# Designing a nanobody against a Hymenobacter ASCH/PUA domain-containing protein

Target sequence: MTTSLTSYSDAIAPQFQITDPTHRQTHDLKTWPECFAAVKAGNKPFDVRRNEENFQVGDLLMLREFDPDTEQYTGRTITRWVSYVLQGGLFGVQPDWCVLGFSELAPIPTGMTDIRLW

Starting nanobody, numbered sequentially along the chain: QVQLVESGGGSVQAGGSLRLSCAASGNTYRILTMGWFRQAPGKEREGVAALNRVGGNTYYADSVKGRFTVSLDNAKNTVYLQMNSLKPEDTALYYCAARPSFDSSTLFDPGEYDYWGQGTQVTVSA

The two are predicted to dock like this:
Amino acid sequence: MTTSLTSYSDAIAPQFQITDPTHRQTHDLKTWPECFAAVKAGNKPFDVRRNEENFQVGDLLMLREFDPDTEQYTGRTITRWVSYVLQGGLFGVQPDWCVLGFSELAPIPTGMTDIRLW
Amino acid sequence: QVQLVESGGGSVQAGGSLRLSCAASGNTYRILTMGWFRQAPGKEREGVAALNRVGGNTYYADSVKGRFTVSLDNAKNTVYLQMNSLKPEDTALYYCAARPSFDSSTLFDPGEYDYWGQGTQVTVSA
């Protein structure tokens, strides 16, 4: 018999599950070469943009390098998981904008609930 | 936490075909890239084919393009490598590999893959 400190987690559904990435919402994001390089190097783990696609934690971003001089995609692509969404309206971020945090690793649910994986 | 098990290797005559399978088990939900590598005796391990689980795009080394096809069965968590028009130069130990990220520029870099199978031998006789 386990302690009751985790017992309420059995009654709480997971906040999200990532079982098959082909069923997650995927966002194709045009990415300028300097930003692409910075993201690839790990120096730019975020993006600031208008929240037109209803970005959610657990979504996938296909960052597609786009060369503005040739007006073509270069063919280079990296994929990141949305790990955090700061909705605009505070700290100088306009209300219909957001800051996307992203990672190479799928996000782990956080907060006050234990997630039971089955 | 991810286990990869290859099968389907064997001996064939030149011009023949084989289909390799790679069954993935464990915590596979975080895996975005699956790849096939091969290593011939006395050579370094080289990339053969790769698949992005997001969108299903496939990528091939020039030496196998047009002859090999990688595919995925998500329901079975199994990646396949269909090898047609086999040549003696394709003789090698073939490995399945997996990684949590996708980066089109490092798909054939073995150092970027976290999980590896034990390998399955493919031998092509003249």

All structures and binding outcomes here are computational predictions, and none has been measured.

## 1. S101T

Does the nanobody mutation S101T tend to improve or spoil binding? It is predicted to improve it greatly, and the variant becomes the working design. S101, in CDR3, has no consistent contact with the target, whereas T101 rests against the target's E104. Threonine keeps the hydroxyl and adds a methyl group, which probably supplies extra contact surface and may steady the loop.

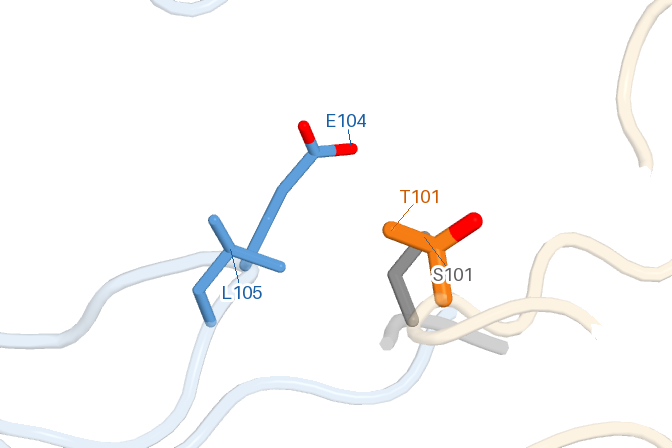
S101T near the target's E104 and L105, with the old side chain gray, the new one orange and target residues blue. Here and below, any dashes link polar atoms that lie close in one sampled model; some don't hold up in repeat predictions, and the text doesn't count them.

## 2. N52R, V54L and S104T

Is weaker binding expected from N52R, V54L and S104T together? Yes, much weaker binding is predicted, and the variant is dropped. In the working design's CDR2, N52 grazes the target's M62 and T79, while V54 lies against T26, L60 and M62. In CDR3, S104 hydrogen-bonds to the target's T77 backbone. The variant cannot be placed reliably on the target. Larger side chains may crowd the site, but no single mutation can be blamed.

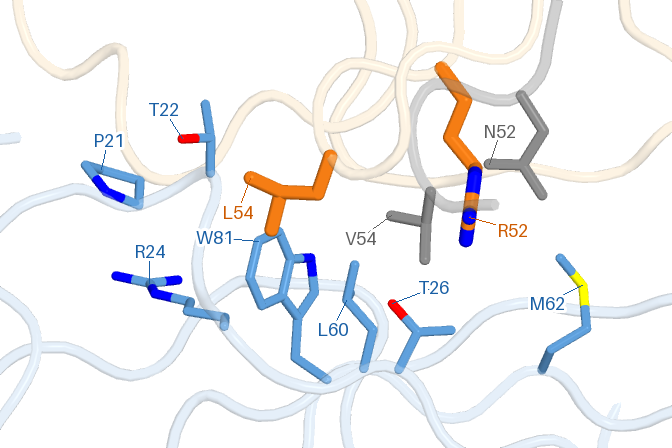
V54L and N52R, with target residues including T26, L60 and M62.

## 3. D103S

Does D103S do anything to binding? Yes, it weakens predicted binding severely, so D103 stays. This CDR3 aspartate forms a salt bridge with K40, on a target helix, and leans against the target's I78. Serine is shorter and uncharged, and with it no dependable complex emerges. The charge pair seems to help anchor the loop.

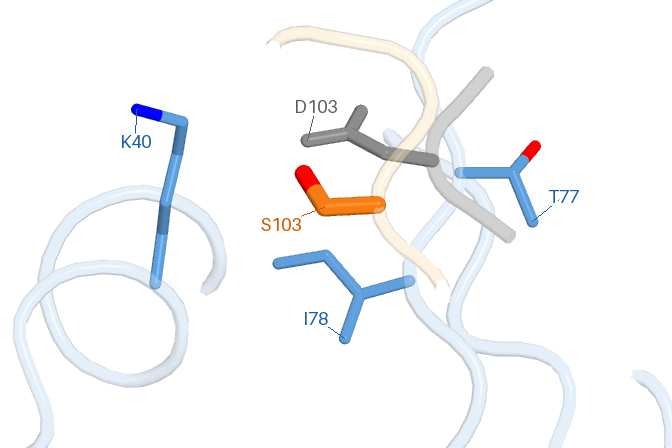
D103S beside the target's K40, T77 and I78.

## 4. Y29W

With Y29W, does the nanobody become less sticky toward the target? No, it is modelled as about equally sticky, and Y29 is retained. The CDR1 tyrosine touches the target's R24, while tryptophan's larger ring system meets I18, T19, W81 and A106 instead. The new surface may only compensate for the old one, so a broader footprint need not mean a better design.

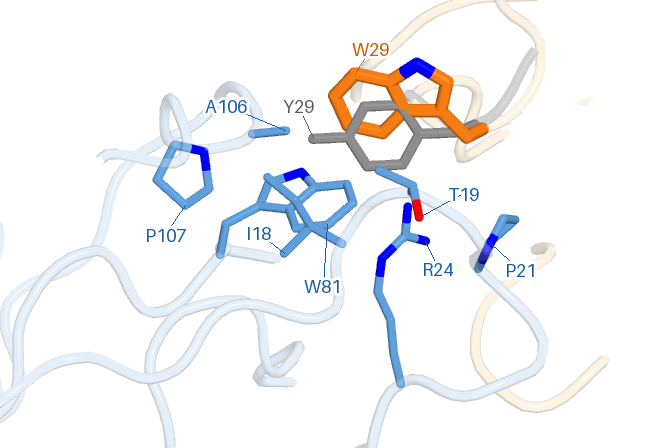
Y29W among target residues including I18, T19, R24, W81 and A106.

## 5. V54I

Is V54I likely to help or harm binding? The prediction is that it harms it, so the mutation is set aside. V54 sits on the target's T26, L60 and M62, all in strands. Isoleucine still reaches T26 and L60 but loses M62. Both side chains are hydrophobic and branched, which suggests that the extra carbon fits this surface poorly.

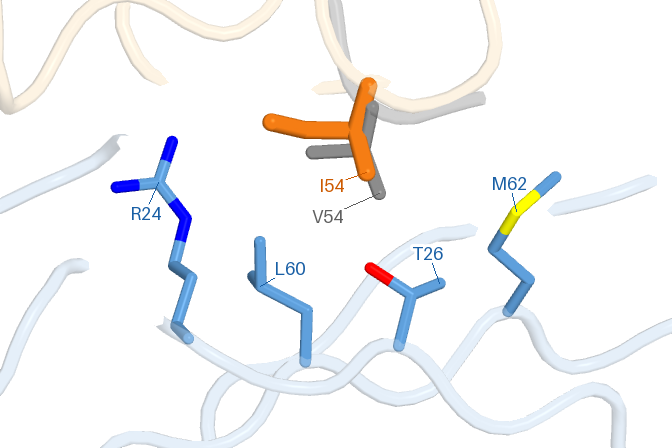
V54I next to the target's T26, L60 and M62.

## 6. S104L

Is the S104L variant predicted to bind less well than the working design? Yes, far weaker binding is expected, and it is discarded. S104 lies against the target's T77, pairing with it backbone to backbone and also hydrogen-bonding to that backbone through its side chain. With leucine, the model finds no convincing binding arrangement. Leucine lacks a hydroxyl and is probably too bulky for so close an approach.

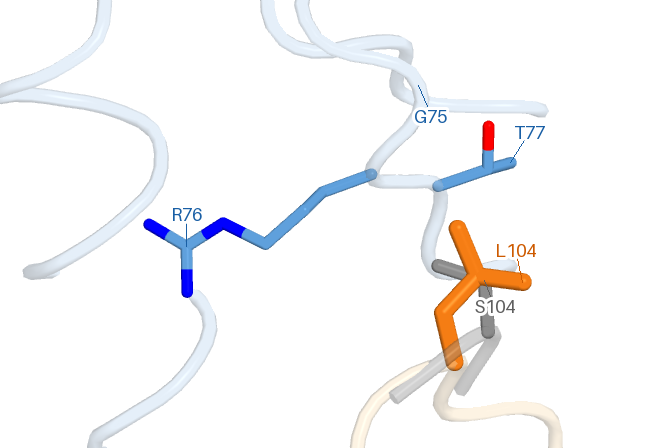
S104L laid onto the earlier design's pose, beside the target's G75, R76 and T77.

## 7. F102L

Does F102L make any difference to binding? Yes, it sharply weakens it in the prediction, so F102 remains. Its ring covers the target's T77 and T79, and its backbone hydrogen-bonds with that of T79. The leucine variant has no trustworthy placement. Leucine offers the same backbone groups, so the broad, flat ring is probably what holds this part of CDR3 against the strand.

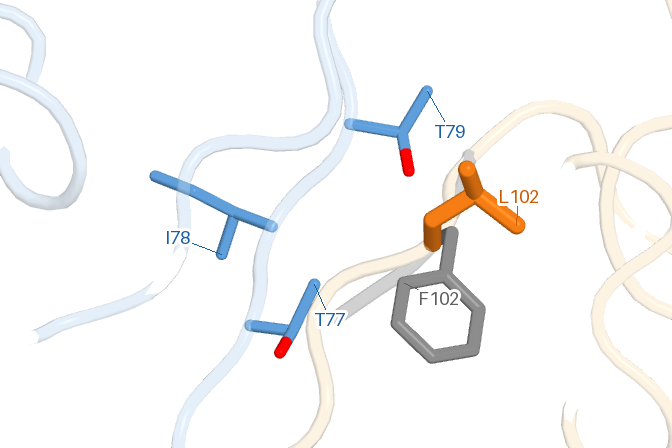
F102L laid onto the earlier design's pose, along the target's T77, I78 and T79.

## 8. R30H

Does R30H leave the nanobody less sticky? No, its computed stickiness is much the same, and the working design keeps R30. This CDR1 arginine touches the target's A106 and hydrogen-bonds to its backbone. Histidine preserves only the touch, while the nanobody moves so that its L32 meets the target's P21. The hydrogen bond appears dispensable, or is offset by that adjustment.

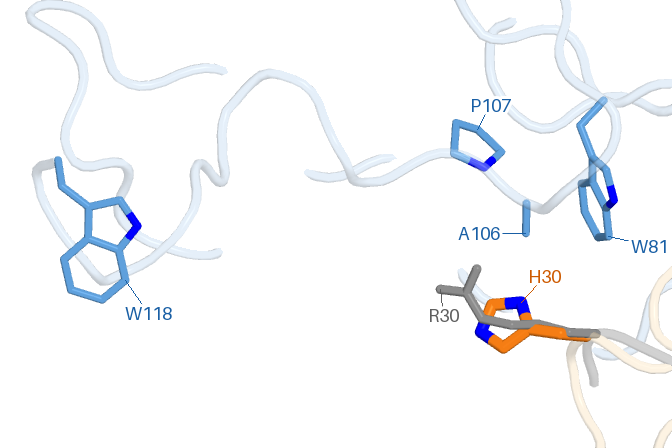
R30H near the target's W81, A106, P107 and W118.

## 9. R30E, L32F and S104D

Do R30E, L32F and S104D together tend to improve or spoil binding? They are predicted to spoil it badly, and none is kept. Beforehand, R30 engages the target's A106, L32 in CDR1 rests on T79 and W81, and S104 bonds to T77. Afterward, the complex is too uncertain to read. Reversed charge at 30, a bigger side chain at 32 or a carboxylate facing the target's backbone could each be responsible.

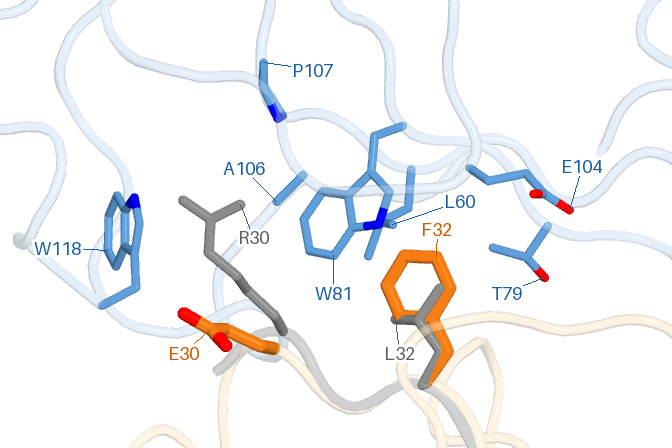
L32F and R30E laid onto the earlier design's pose, near target residues including T79, W81 and A106.

## 10. S105A

Is poorer binding expected with S105A? No, comparable binding is predicted, and the working design stands. S105, in CDR3, hydrogen-bonds to the target's K40. Alanine has no hydroxyl and only brushes that lysine as the nanobody settles differently. This neutral hydrogen bond seems to contribute little, perhaps because water can satisfy both partners just as well.

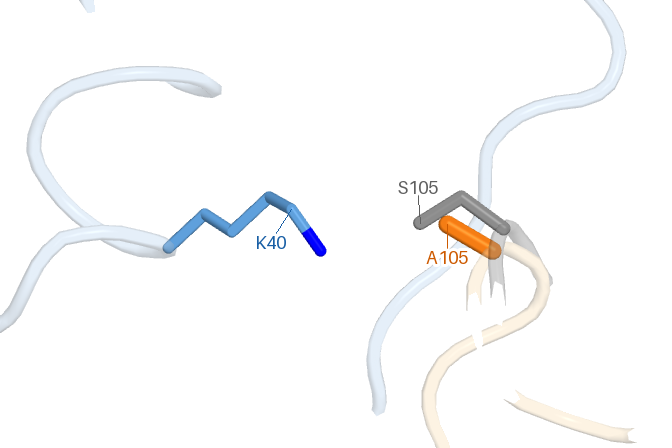
S105A beside the target's K40.

## 11. D103E, S104Q and S105M

Do D103E, S104Q and S105M jointly affect binding? Yes, modelled binding becomes far weaker, so the variant is abandoned. The original residues hold the target's K40, T77 and I78, and their replacements yield no credible docked structure. Glutamate preserves the negative charge, but all three side chains grow longer. This stretch may need compact residues, although the individual effects cannot be separated.

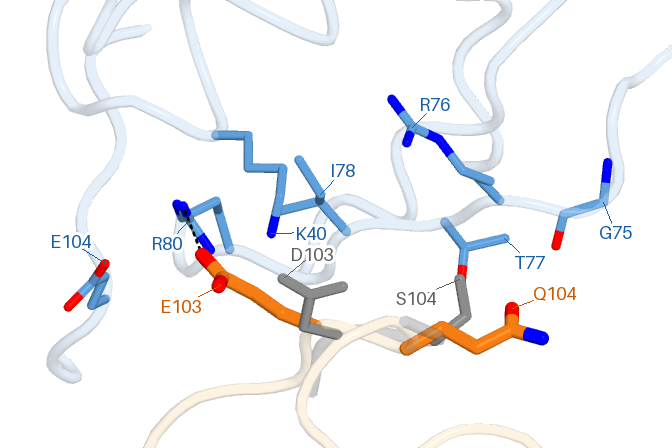
D103E and S104Q, with target residues including K40, R76, T77 and I78.

## 12. Y29F, D103I and S104D

With Y29F, D103I and S104D, does the nanobody lose stickiness? Yes, it is predicted to be much less sticky, and the variant is rejected. Y29 had touched the target's R24, D103 had paired with K40 and S104 had bonded to T77; now the nanobody's position is unresolved. Given D103S, losing the salt bridge is a plausible cause, though the other mutations may contribute.

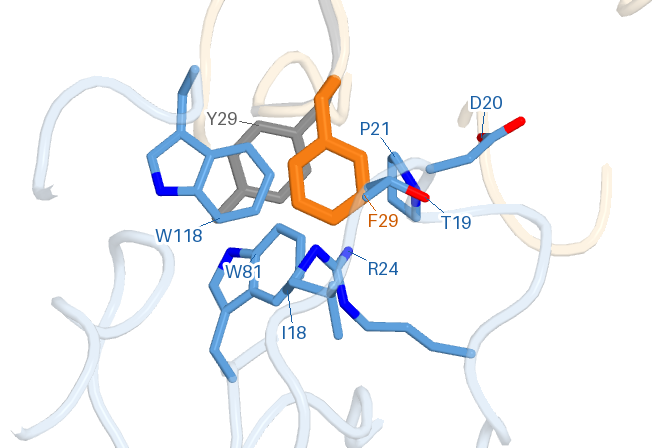
Y29F laid onto the earlier design's pose, near target residues including P21, R24 and W81.

## 13. S105D

Does S105D tend to improve or spoil binding? It improves predicted binding, and this variant becomes the working design. Where serine offered a hydrogen bond to the target's K40, aspartate lies against that lysine and forms salt bridges with both K40 and R76. The nanobody also repositions, bringing its L32 onto the target's L60. Since alanine changed little here, the benefit probably comes from placing negative charge by a positive patch.

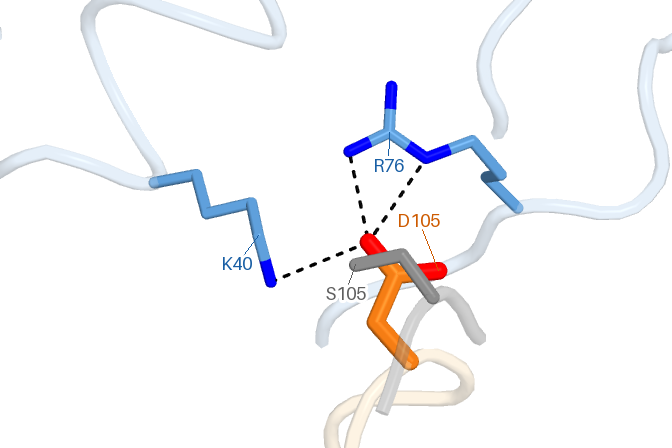
S105D with the target's K40 and R76.

## 14. S104L

With D105 now in place, would one expect S104L to bind less well than the working design? Yes, much weaker binding is expected, and S104 stays. Serine still hydrogen-bonds to the target's T77 backbone, and leucine again leaves the model without a reliable complex. The neighboring salt bridges apparently cannot make up for a bulky, nonpolar side chain here.

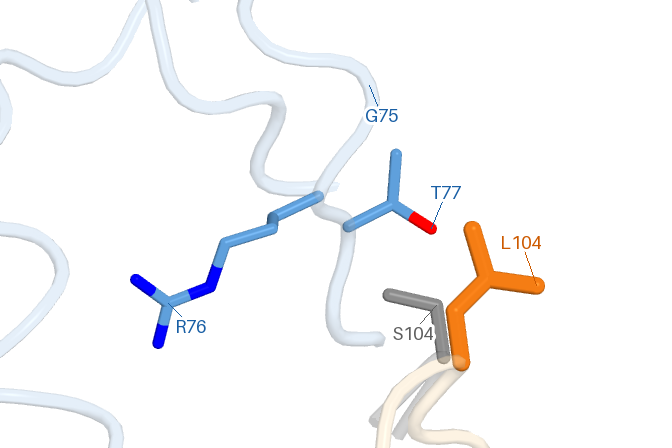
S104L near the target's G75, R76 and T77.

## 15. N52D, P100L and S104T

Do N52D, P100L and S104T do anything to binding? Yes, together they strengthen predicted binding, and all three enter the working design. D52 skims the target's M62, as asparagine did, but no longer T79. L100, in CDR3, takes over proline's contact with the target's L105. T104 preserves serine's hydrogen bonds to T77 and also nestles against it, plausibly because threonine adds a methyl without giving up the hydroxyl.

As the nanobody shifts, the F102 backbone gains a further hydrogen bond to the target's T79, and R30 loses its bond to A106. No mutation can take sole credit, but threonine is evidently tolerated at 104, despite its presence in variant 2.

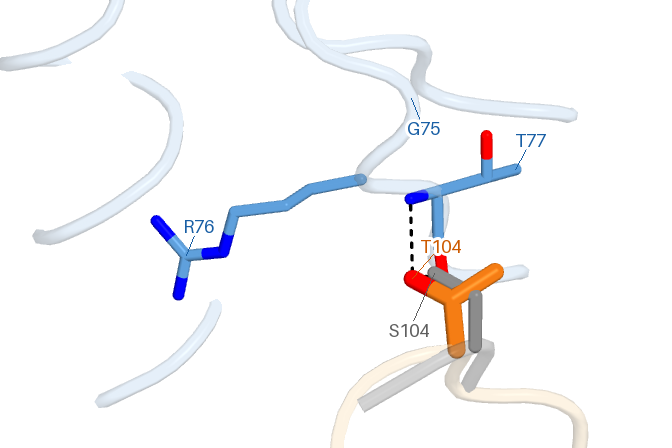
S104T beside the target's G75, R76 and T77, with the old binder laid onto the new pose.

## 16. R53K

Does R53K make the nanobody less sticky? No, it is computed to be about as sticky as before, so R53 is kept. Neither arginine nor lysine makes a lasting target contact from this CDR2 position, and both are positively charged. A change in placement brings the nanobody's Y29 against the target's P21, without evident benefit.

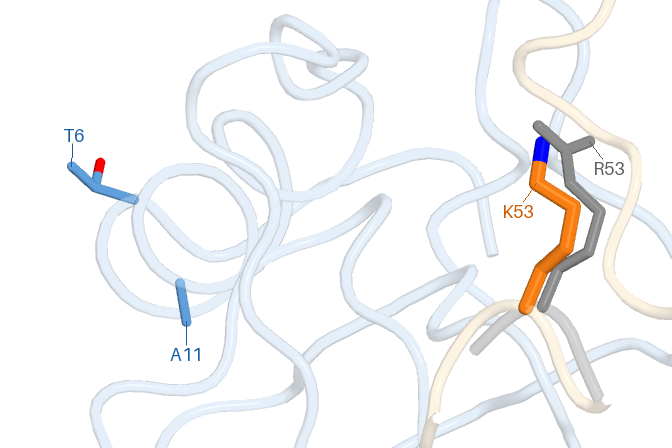
R53K with the target's T6 and A11.

## 17. R30V, D52A and D105A

Are R30V, D52A and D105A likely to help or harm binding? They are predicted to harm it greatly, and the working design is unchanged. V30 still touches the target's A106, but A52 loses the faint contact with M62, and A105 gives up the salt bridges to K40 and R76.

The nanobody moves, setting its T28 against the target's L117 and its Y29 against R24 and W81, while F102 loses its added bond to T79. The missing salt bridges are a likely cause, though this variant does not isolate them.

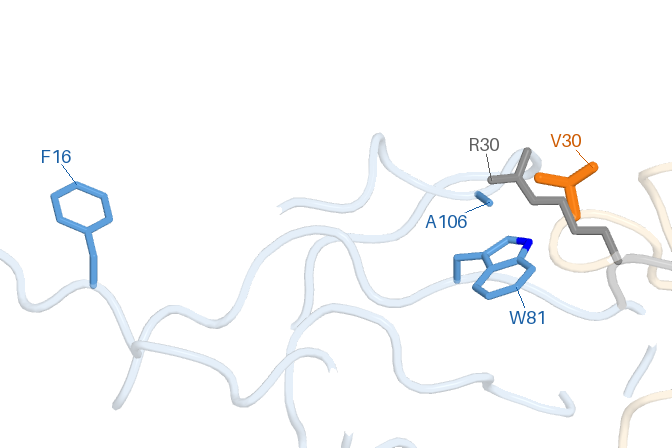
R30V near the target's F16, W81 and A106.

## 18. Y29W, V54G and R99A

Is weaker binding expected from Y29W, V54G and R99A? No, better binding is predicted, and the variant becomes the working design. Y29 has no stable contact at this stage, whereas W29 lies against the target's P21, W81 and A106 and hydrogen-bonds through its backbone to R24. G54 trades valine's contacts with T26, L60 and M62 for a backbone hydrogen bond to T26. Position 99, in CDR3, makes no regular contact either way.

The nanobody shifts, and F102 loses its added bond to T79 while keeping the backbone pairing. Y29W alone was neutral in an earlier design, so its role is uncertain; removing bulk at 54 may let CDR1 settle differently.

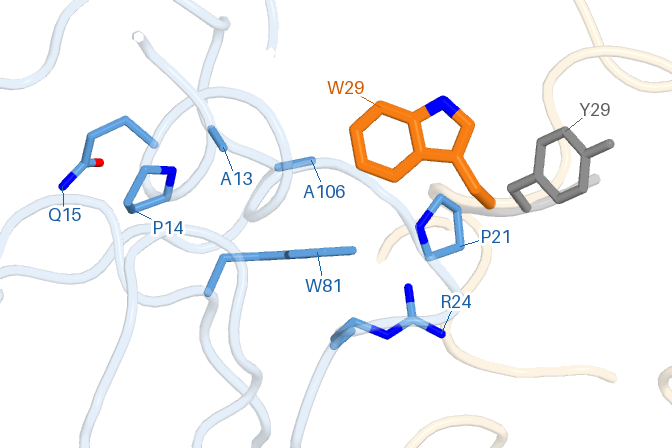
Y29W among target residues including P21, R24, W81 and A106.

## What the target wants

The best design overall is variant 18, predicted to bind far better than the starting nanobody, with a confidently modelled interface. It carries Y29W, N52D, V54G, R99A, P100L, S101T, S104T and S105D.

Final sequence: QVQLVESGGGSVQAGGSLRLSCAASGNTWRILTMGWFRQAPGKEREGVAALDRGGGNTYYADSVKGRFTVSLDNAKNTVYLQMNSLKPEDTALYYCAAALTFDTDTLFDPGEYDYWGQGTQVTVSA

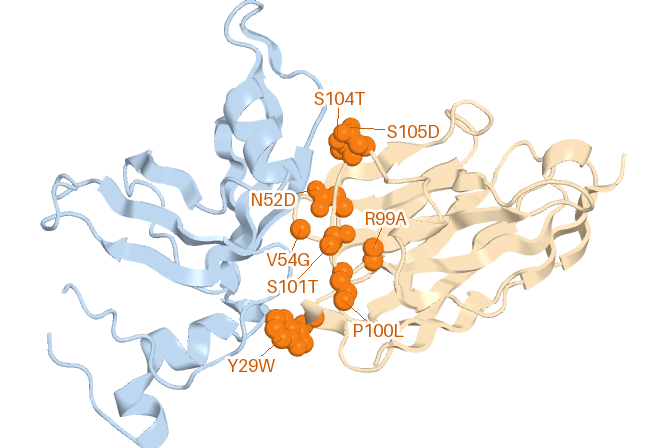
The final complex, with the target pale blue, the nanobody pale orange and side chains that differ from the start as orange spheres.

The predictions favor a CDR3 that pairs its backbone with the target's T77–T79 strand. They prefer threonine at 101 against the target's E104, an aromatic ring at 102, and a small hydroxyl-bearing residue at 104. Aspartates at 103 and 105 suit the positive patch formed by the target's K40 and R76.

Around that core, the modelled nanobody places L100 on the target's L105, L32 on L60, T79 and W81, and W29 on P21, W81 and A106, although their separate contributions are unproven. Positions 30 and 53 tolerate histidine and lysine, respectively. The predictions argue against removing either CDR3 aspartate, replacing F102 with leucine, putting a bulky side chain at 104, or going larger than valine at 54.